# Mutating a minibinder against a bacterial MIP18 family-like protein

The target was a bacterial MIP18 family-like domain-containing protein, possibly just one domain of it: MYVATDTDVREALRHVVDPEIGVNIVDLGLVYRTEVEGARARIAMTMTSPACPLTDYLKELVREAIREQCPDVAEVDIANEWDPPWNPDMMSDEARRRLGEGDR

The starting design was an 83-residue helical minibinder: RSWEEEFRRRMRKYEEYRRRYLRFIREFIENAEDEEKARRIVRRYGLSKFDFLRLGLIALFRARSRREKKLIRRYIRKFSEEQ

Structure prediction before any mutation:
């Protein structure tokens, strides 16, 4: 029986797209850690402020993505992580291209 | 409480939030060339550093010109480096 790995969970989170930015939360650099221990996944995320109602929405999308992509994971703990502070260099090259591509 | 009811409640609250931040983004971009004025707008909206970094990314995604994107990226960098 296959058990989800830290990497499997991280890859599942690529299905979670920030609806205001149009880029998934892994490529945005918002997922600091994913850890799997038994049937429990622990996720550290950042930029869950400001104010809010989107924060809870994104957390639900995370739970849904893991439920669908990693069915062996029974529990998902999501923690807000503020250290280190997010900065633009945490975005993947793909995210930077999408957000940096200008006009033409 | 059903997921549908929770989702609808979150979306109404979110729409109010969205209108406010779109107003901020427009006002900020219109004044972005003047850093003092742009920073006063950030303070007037009561935005923390983290609030601004998120709204900056949204503004960057919505920006239509290279000039606007460059200005926004510069502010994102500055705020990310500040205490």
């Amino acid at each position: 029986m296959y058990v989800a790995t830290d990497t499997d969970v991280r890859e599942a989170l690529r299905h979670v797209v920030d609806p205001e930015i149009g880029v998934n939360i892994v490529d945005l650099g918002l997922v600091y850690r994913t850890e799997v221990e038994g049937a429990r996944a622990r996720i550290a995320m950042t930029m869950t402020s400001p104010a809010c109602p989107l924060t809870d929405y994104l957390k639900e999308l995370v739970r849904e993505a893991i439920r669908e992509q990693c069915p062996d994971v029974a529990e998902v703990d999501i923690a807000n992580e503020w250290d280190p502070p997010w900065n633009p260099d945490m975005m993947s090259d793909e995210a930077r291209r999408r957000l940096g591509e200008g006009d033409r | 409480r059903s997921w549908e009811e929770e989702f609808r409640r979150r979306m109404r609250k979110y729409e109010e939030y969205r209108r406010r931040y779109l107003r901020f983004i427009r006002e900020f971009i219109e004044n972005a060339e003047d850093e003092e004025k742009a920073r006063r707008i950030v303070r007037r909206y009561g935005l923390s550093k983290f609030d601004f970094l998120r709204l900056g990314l949204i503004a960057l995604f919505r920006a239509r010109s290279r000039r606007e994107k460059k200005l926004i990226r510069r502010y994102i960098r500055k705020f990310s480096e500040e205490q």

The site combined an acidic loop carrying target D18, E20 and I21, a largely nonpolar surface including target M47, W86, P88 and L99, and neighbouring charges such as target D89. Binder helix 1 lay along target E20, P53 and Y57. Helix 3 crossed the middle, with binder R54 paired to target D18 and binder L57 against target I21, M47 and W86. Helix 4 ran past target P88 and D89 toward the C-terminal tail.

All structures and binding changes here came from computational prediction, not from laboratory measurement. Each candidate was made from, and compared with, the best design so far, called the baseline. Mutations always refer to the binder.

## L53→Y/L57→A/F61→G

The L53→Y/L57→A/F61→G candidate was predicted to bind less strongly than the starting design, which remained the baseline. It could not be placed reliably on the target. These helix 3 residues had together covered target I21, M47, W86 and L99. Alanine and glycine removed much of that nonpolar surface, a plausible cause, though no single mutation could be blamed.

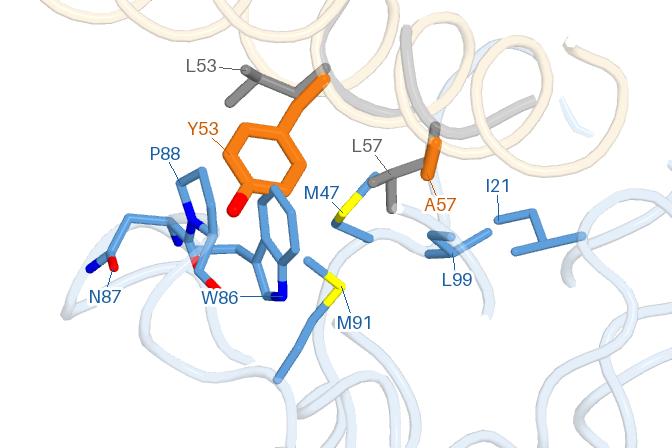
L57→A and L53→Y laid onto the earlier pose near target I21, M47 and W86, with old side chains gray, new ones orange and target residues blue. Only one of the repeated predictions is pictured each time, with dashes for its possible hydrogen bonds; the discussion ignores those that don't recur across predictions.

## R10→Y/F61→A

In terms of predicted binding, R10→Y/F61→A was an improvement, and it became the baseline. On helix 1, arginine had only grazed the target, whereas tyrosine rested against target D56 and Y57. On helix 3, alanine kept target I21 but gave up phenylalanine's contacts with target E20, G22 and L99. Better packing at 10 or less crowding at 61 might have helped; either way, the large ring at 61 was dispensable here.

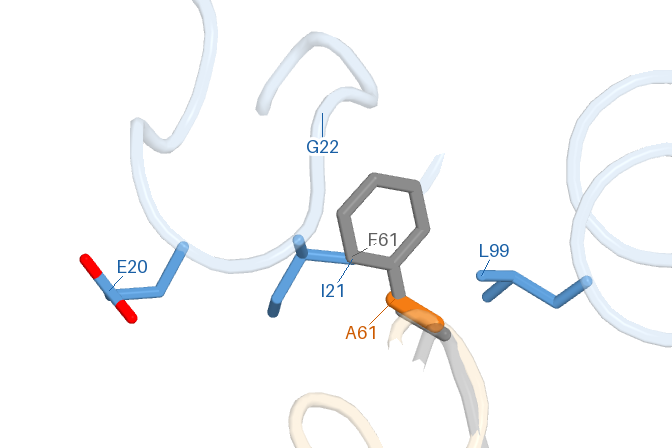
F61→A beside target E20, I21, G22 and L99.

## F7→L/R62→M

A quick look at F7→L/R62→M suggested no change in predicted binding, so the baseline stayed. Leucine took over phenylalanine's contact with target Y57 on helix 1. Position 62, on helix 3, went from brushing target E20 to making no lasting contact. Target E20 also exchanged its salt bridge with binder R18 for one with binder R54, perhaps an even trade.

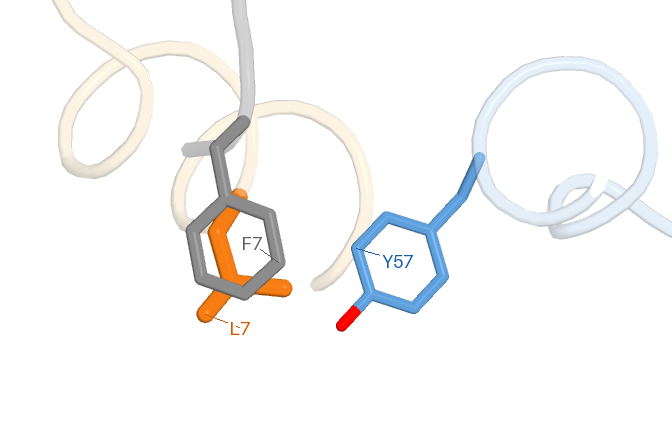
F7→L next to target Y57.

## F7→Y/A61→L/K69→L

Modelled against the target, F7→Y/A61→L/K69→L bound far less strongly than the baseline and was dropped. Tyrosine 7 left target Y57 to hydrogen-bond with the backbone of target P19, and position 69, on helix 4, lost its light touch on the tail. Leucine 61 reached target L99, but binder L60 lost that same partner and binder I58 lost target I21. The added bulk may have shifted the binder out of its fit.

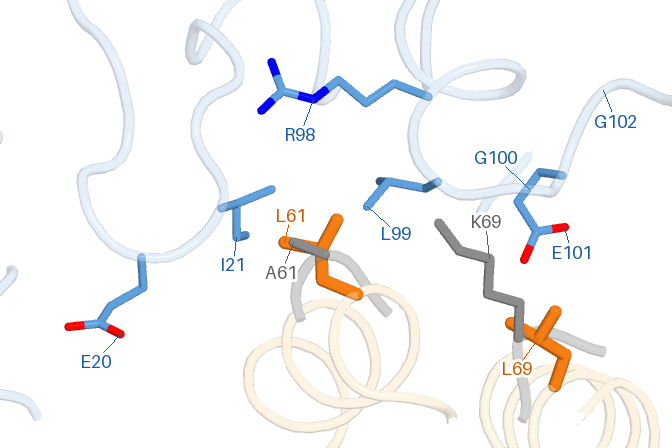
A61→L and K69→L near target I21, L99 and G100.

## R54→I/Q83→E

For predicted binding, R54→I/Q83→E was a large step backward and was not kept. Isoleucine lay against target T48 and W86 but could not replace arginine's salt bridge to target D18. Binder R77 also lost target P88 and D89. Since the terminal residue 83 had no persistent contact in either form, the missing charge at 54 was the likelier cause.

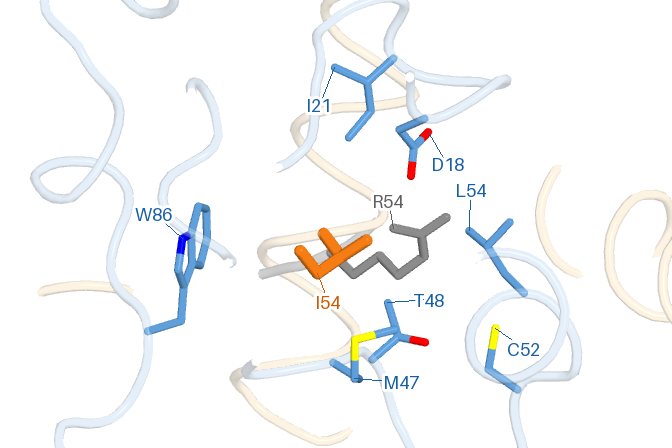
R54→I among target D18, T48 and W86.

## K13→E/R77→F

K13→E/R77→F appeared to hurt predicted binding badly, leaving the baseline in place. Lysine 13, on helix 1, had leaned on target P53, a contact glutamate did not keep. Arginine 77, on helix 4, had both covered target P88 and paired with target D89, while phenylalanine only skimmed target D89 and R96. An uncharged ring probably suited this charged edge poorly.

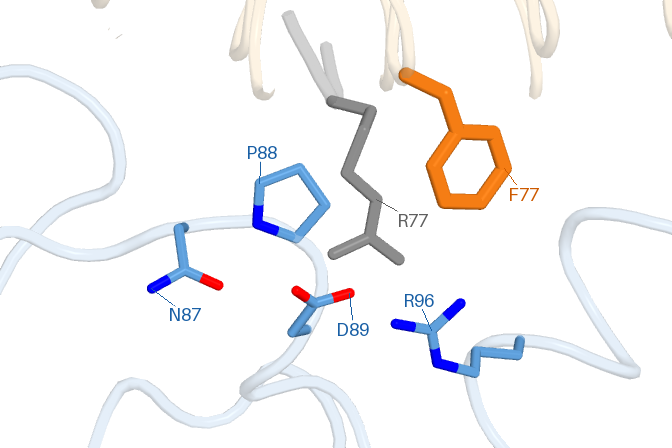
R77→F near target P88, D89 and R96.

## F7→E/F50→N

The F7→E/F50→N candidate was predicted to bind more strongly and became the new baseline. Glutamate 7 gave up target Y57, while asparagine 50, on helix 3, still lay against target W82. The contacts did not explain the gain, but they suggested that neither position needed a large hydrophobic side chain.

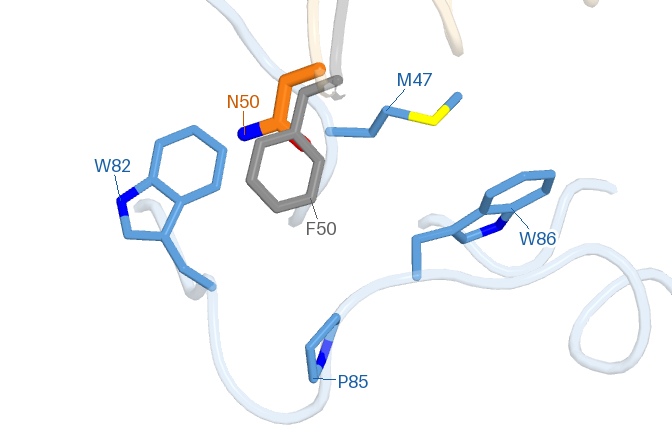
F50→N beside target W82, P85 and W86.

## E6→R/L53→Y/K69→R

As for computed binding, E6→R/L53→Y/K69→R was a setback and was discarded. Arginine 6, on helix 1, just reached target E60, and arginine 69 settled on target G100. Tyrosine 53 extended beyond target W86 to N87 and P88, while binder R77 and S80 lost their packing on those latter residues. The ring may have competed with helix 4 for the same surface.

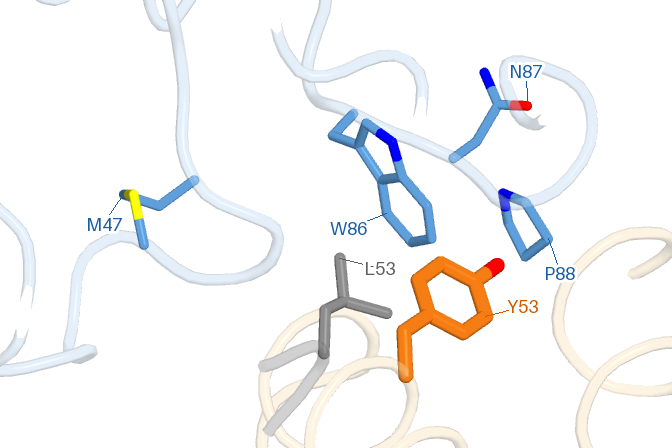
L53→Y against target W86, N87 and P88.

## L53→K/R73→Y

L53→K/R73→Y looked neutral for predicted binding, so neither mutation was carried forward. Lysine kept target W86, added target M47 and hydrogen-bonded to the W86 backbone. Its long carbon chain can stand in for leucine while its tip meets a polar group. On helix 4, tyrosine 73 rested on target P88, where arginine had only brushed target G100 and E101. These added contacts brought no clear net benefit.

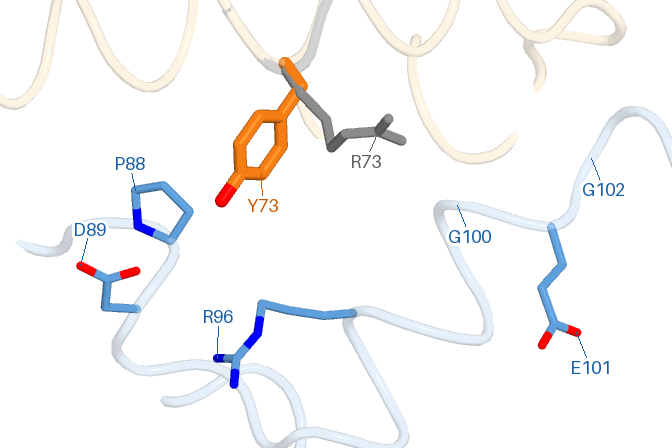
R73→Y near target P88, G100 and E101.

## Y10→P/L57→A/K69→R

Y10→P/L57→A/K69→R was predicted to bind far more weakly than the baseline and was set aside. No dependable bound arrangement emerged. Leucine 57 had nestled among target I21, W86 and M91, a space alanine was probably too short to fill. Proline also removed the ring that met target Y57 and could have disrupted helix 1, so the blame was uncertain.

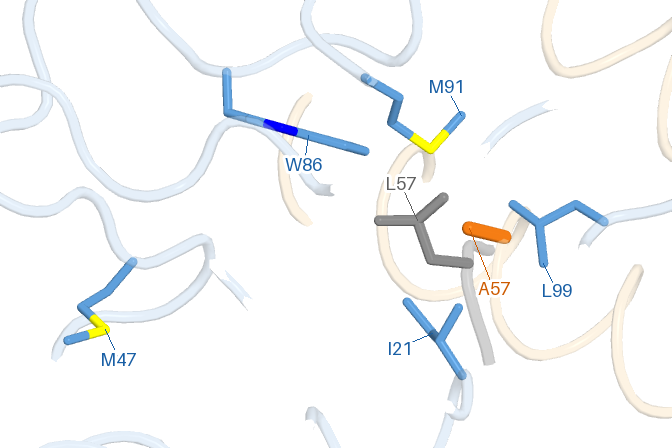
L57→A among target I21, W86 and M91.

## R54→L/R77→M

In predicted binding, R54→L/R77→M marked a steep decline, and the baseline held. Leucine touched target T48 and methionine retained target P88, but the salt bridges to target D18 and D89 both disappeared. Nonpolar contact apparently could not compensate for leaving those carboxylates without their partners.

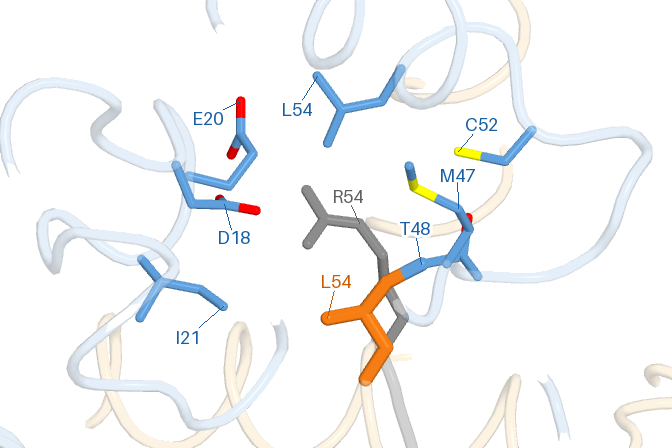
R54→L near target D18 and T48.

## R66→E/R77→M

R66→E/R77→M seemed to weaken modelled binding and was not adopted. Methionine again kept target P88 without pairing to target D89. Position 66, on helix 4, stayed marginal, moving from target D103 and R104 to G100. The lost salt bridge was a likely cause, although a new negative charge near the acidic tail could have contributed.

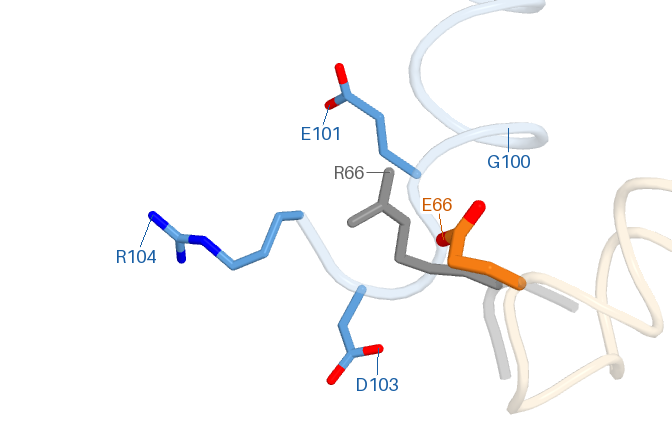
R66→E near target G100, E101, D103 and R104.

## R54→I/S80→N

The R54→I/S80→N candidate was expected to bind far less strongly than the baseline and was rejected. Asparagine 80, on helix 4, added target P88 to serine's contact with target N87. Isoleucine again traded target D18 for T48 and W86, and binder R77 again lost target P88 and D89. This repetition with a different companion mutation strengthened the case against isoleucine at 54.

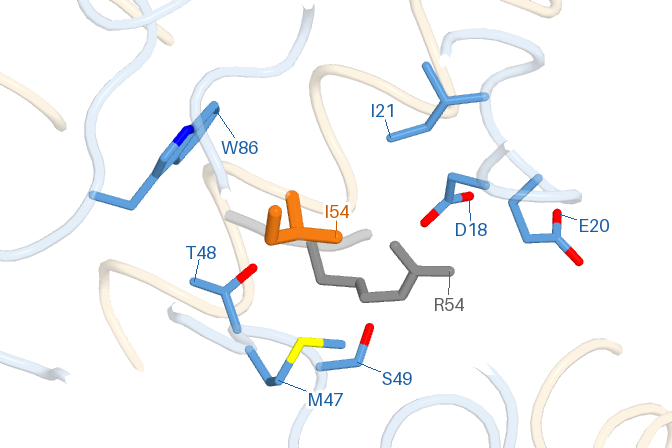
R54→I beside target D18, T48 and W86.

## K13→D/L53→R

For computed binding, K13→D/L53→R was neither a gain nor a loss, and the baseline was unchanged. Aspartate 13 lost an already faint contact with target P53. Arginine 53, like lysine before it, lay along target W86 and hydrogen-bonded to its backbone. Tolerance of an acid at 13 also pointed toward R77→F as the main problem in K13→E/R77→F.

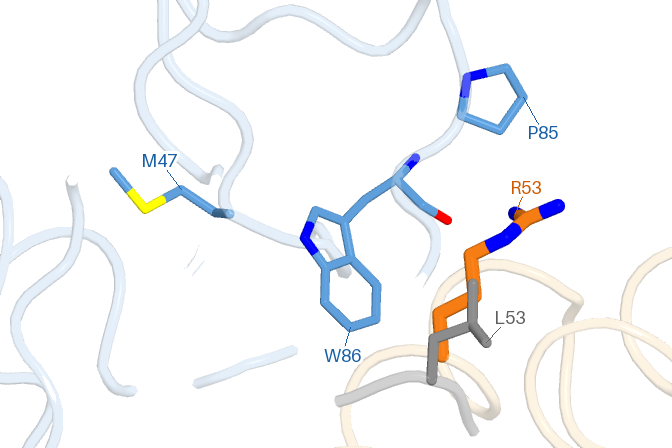
L53→R near target M47, P85 and W86.

## I58→V/I76→M/S80→G

I58→V/I76→M/S80→G appeared to cut predicted binding sharply and was not retained. Valine 58, on helix 3, kept target E20 and I21, and methionine 76, on helix 4, kept target W86 and P88. Glycine 80, however, lost target N87, and binder R77 lost target P88 and D89. Glycine tends to destabilize helices, so this end of helix 4 may have loosened.

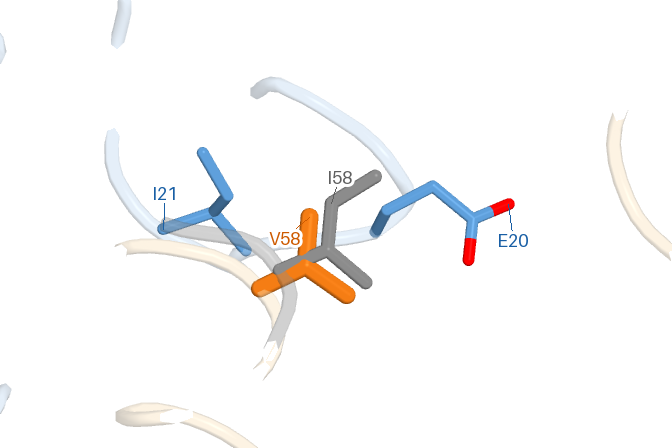
I58→V next to target E20 and I21.

## D51→E/R54→K/L60→F

With D51→E/R54→K/L60→F, all on helix 3, the binder was predicted to bind less strongly, so the baseline stood. Lysine preserved the salt bridge to target D18, but glutamate 51 lost aspartate's hydrogen bond to target S49. Phenylalanine 60 kept target L99 and reached target M91, which binder L57 lost. The decline was milder than with nonpolar residues at 54, consistent with charge mattering there.

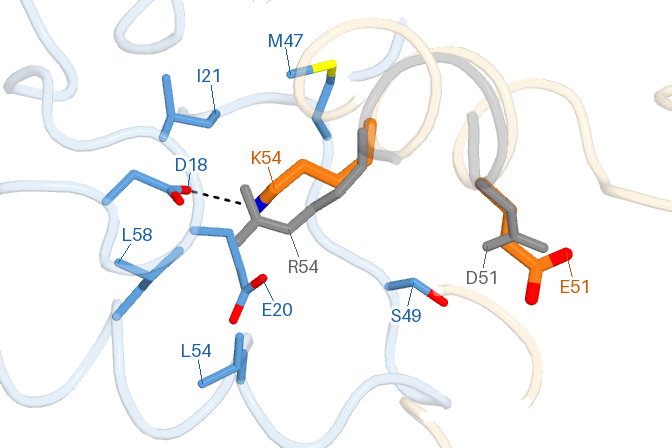
R54→K and D51→E near target D18, E20 and S49.

## Y10→I/L57→E

In terms of predicted binding, Y10→I/L57→E fell far behind the baseline and was discarded. The binder's position on the target became unresolved. Isoleucine replaced the ring against target Y57, while glutamate would have put a charge among target I21, W86 and M91, where burial is costly. Every replacement of binder L57 ended without a reliable placement, though none was tested alone.

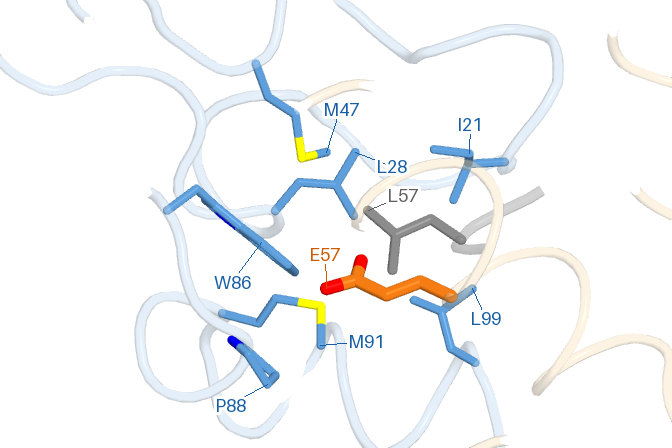
L57→E laid onto the earlier pose among target I21, W86 and M91.

## Y21→E/I58→V/R73→W

Y21→E/I58→V/R73→W seemed to help predicted binding and became the baseline. Where arginine 73 had only skimmed the tail, tryptophan spread across target P88, M91, R96 and E101 and hydrogen-bonded to the backbone of target L99. Binder R54 also gained a salt bridge to target E20.

The other mutations looked less favourable. Glutamate 21, on helix 1, replaced a hydrogen bond to target E20 with a nearby like charge, and valine 58 lost target I21. Tryptophan was therefore the likeliest source of the gain, although it was never isolated.

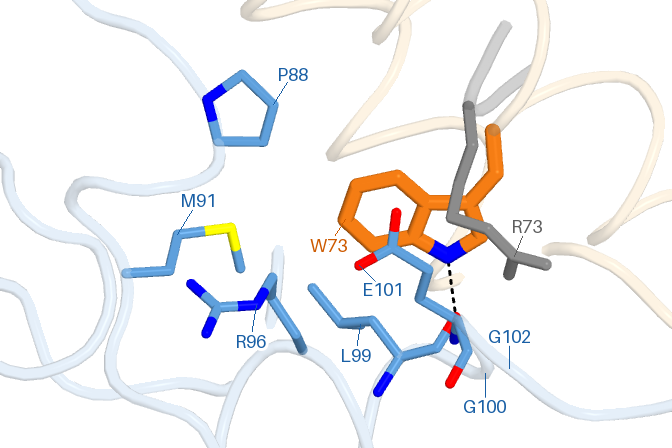
R73→W among target P88, M91, R96, L99 and E101.

## The final design

The best design carried F7→E/R10→Y/Y21→E/F50→N/I58→V/F61→A/R73→W. It was predicted to bind far better than the start, with a confidently modelled interface.

Its sequence was: RSWEEEERRYMRKYEEYRRRELRFIREFIENAEDEEKARRIVRRYGLSKNDFLRLGLVALARARSRREKKLIWRYIRKFSEEQ

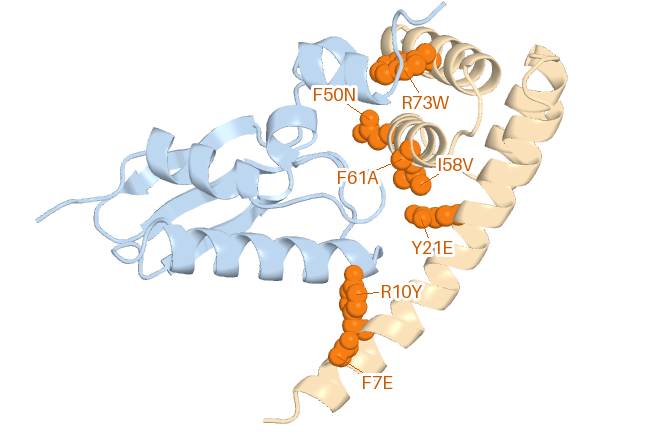
The whole final complex, with the target pale blue, the binder pale orange and side chains that differ from the start as orange spheres.

## What this target wanted from a binder

The predictions favoured a nonpolar centre flanked by positive charges. Binder L57 filled the space among target I21, W86 and M91, with binder L60 on target L99 and binder I76 on target P88. Binder R54 paired with target D18 and E20, and binder R77 with target D89. Binder Y14 and R18 supplied further polar partners for target E20, though neither was mutated.

Tryptophan at binder position 73 offered a broad ring and a hydrogen-bond donor, and accompanied a predicted gain where tyrosine had not. Position 53 tolerated leucine, lysine or arginine along target W86. Position 61 did well with alanine, and positions 7 and 50 accepted polar residues.

The predictions argued against shrinking or charging binder position 57 and against nonpolar replacements at 54 or 77. More tentatively, they disfavoured tyrosine at 53, proline at 10 and glycine at 80. Because mutations always came in groups, these preferences remained inferences, firmest where a pattern recurred.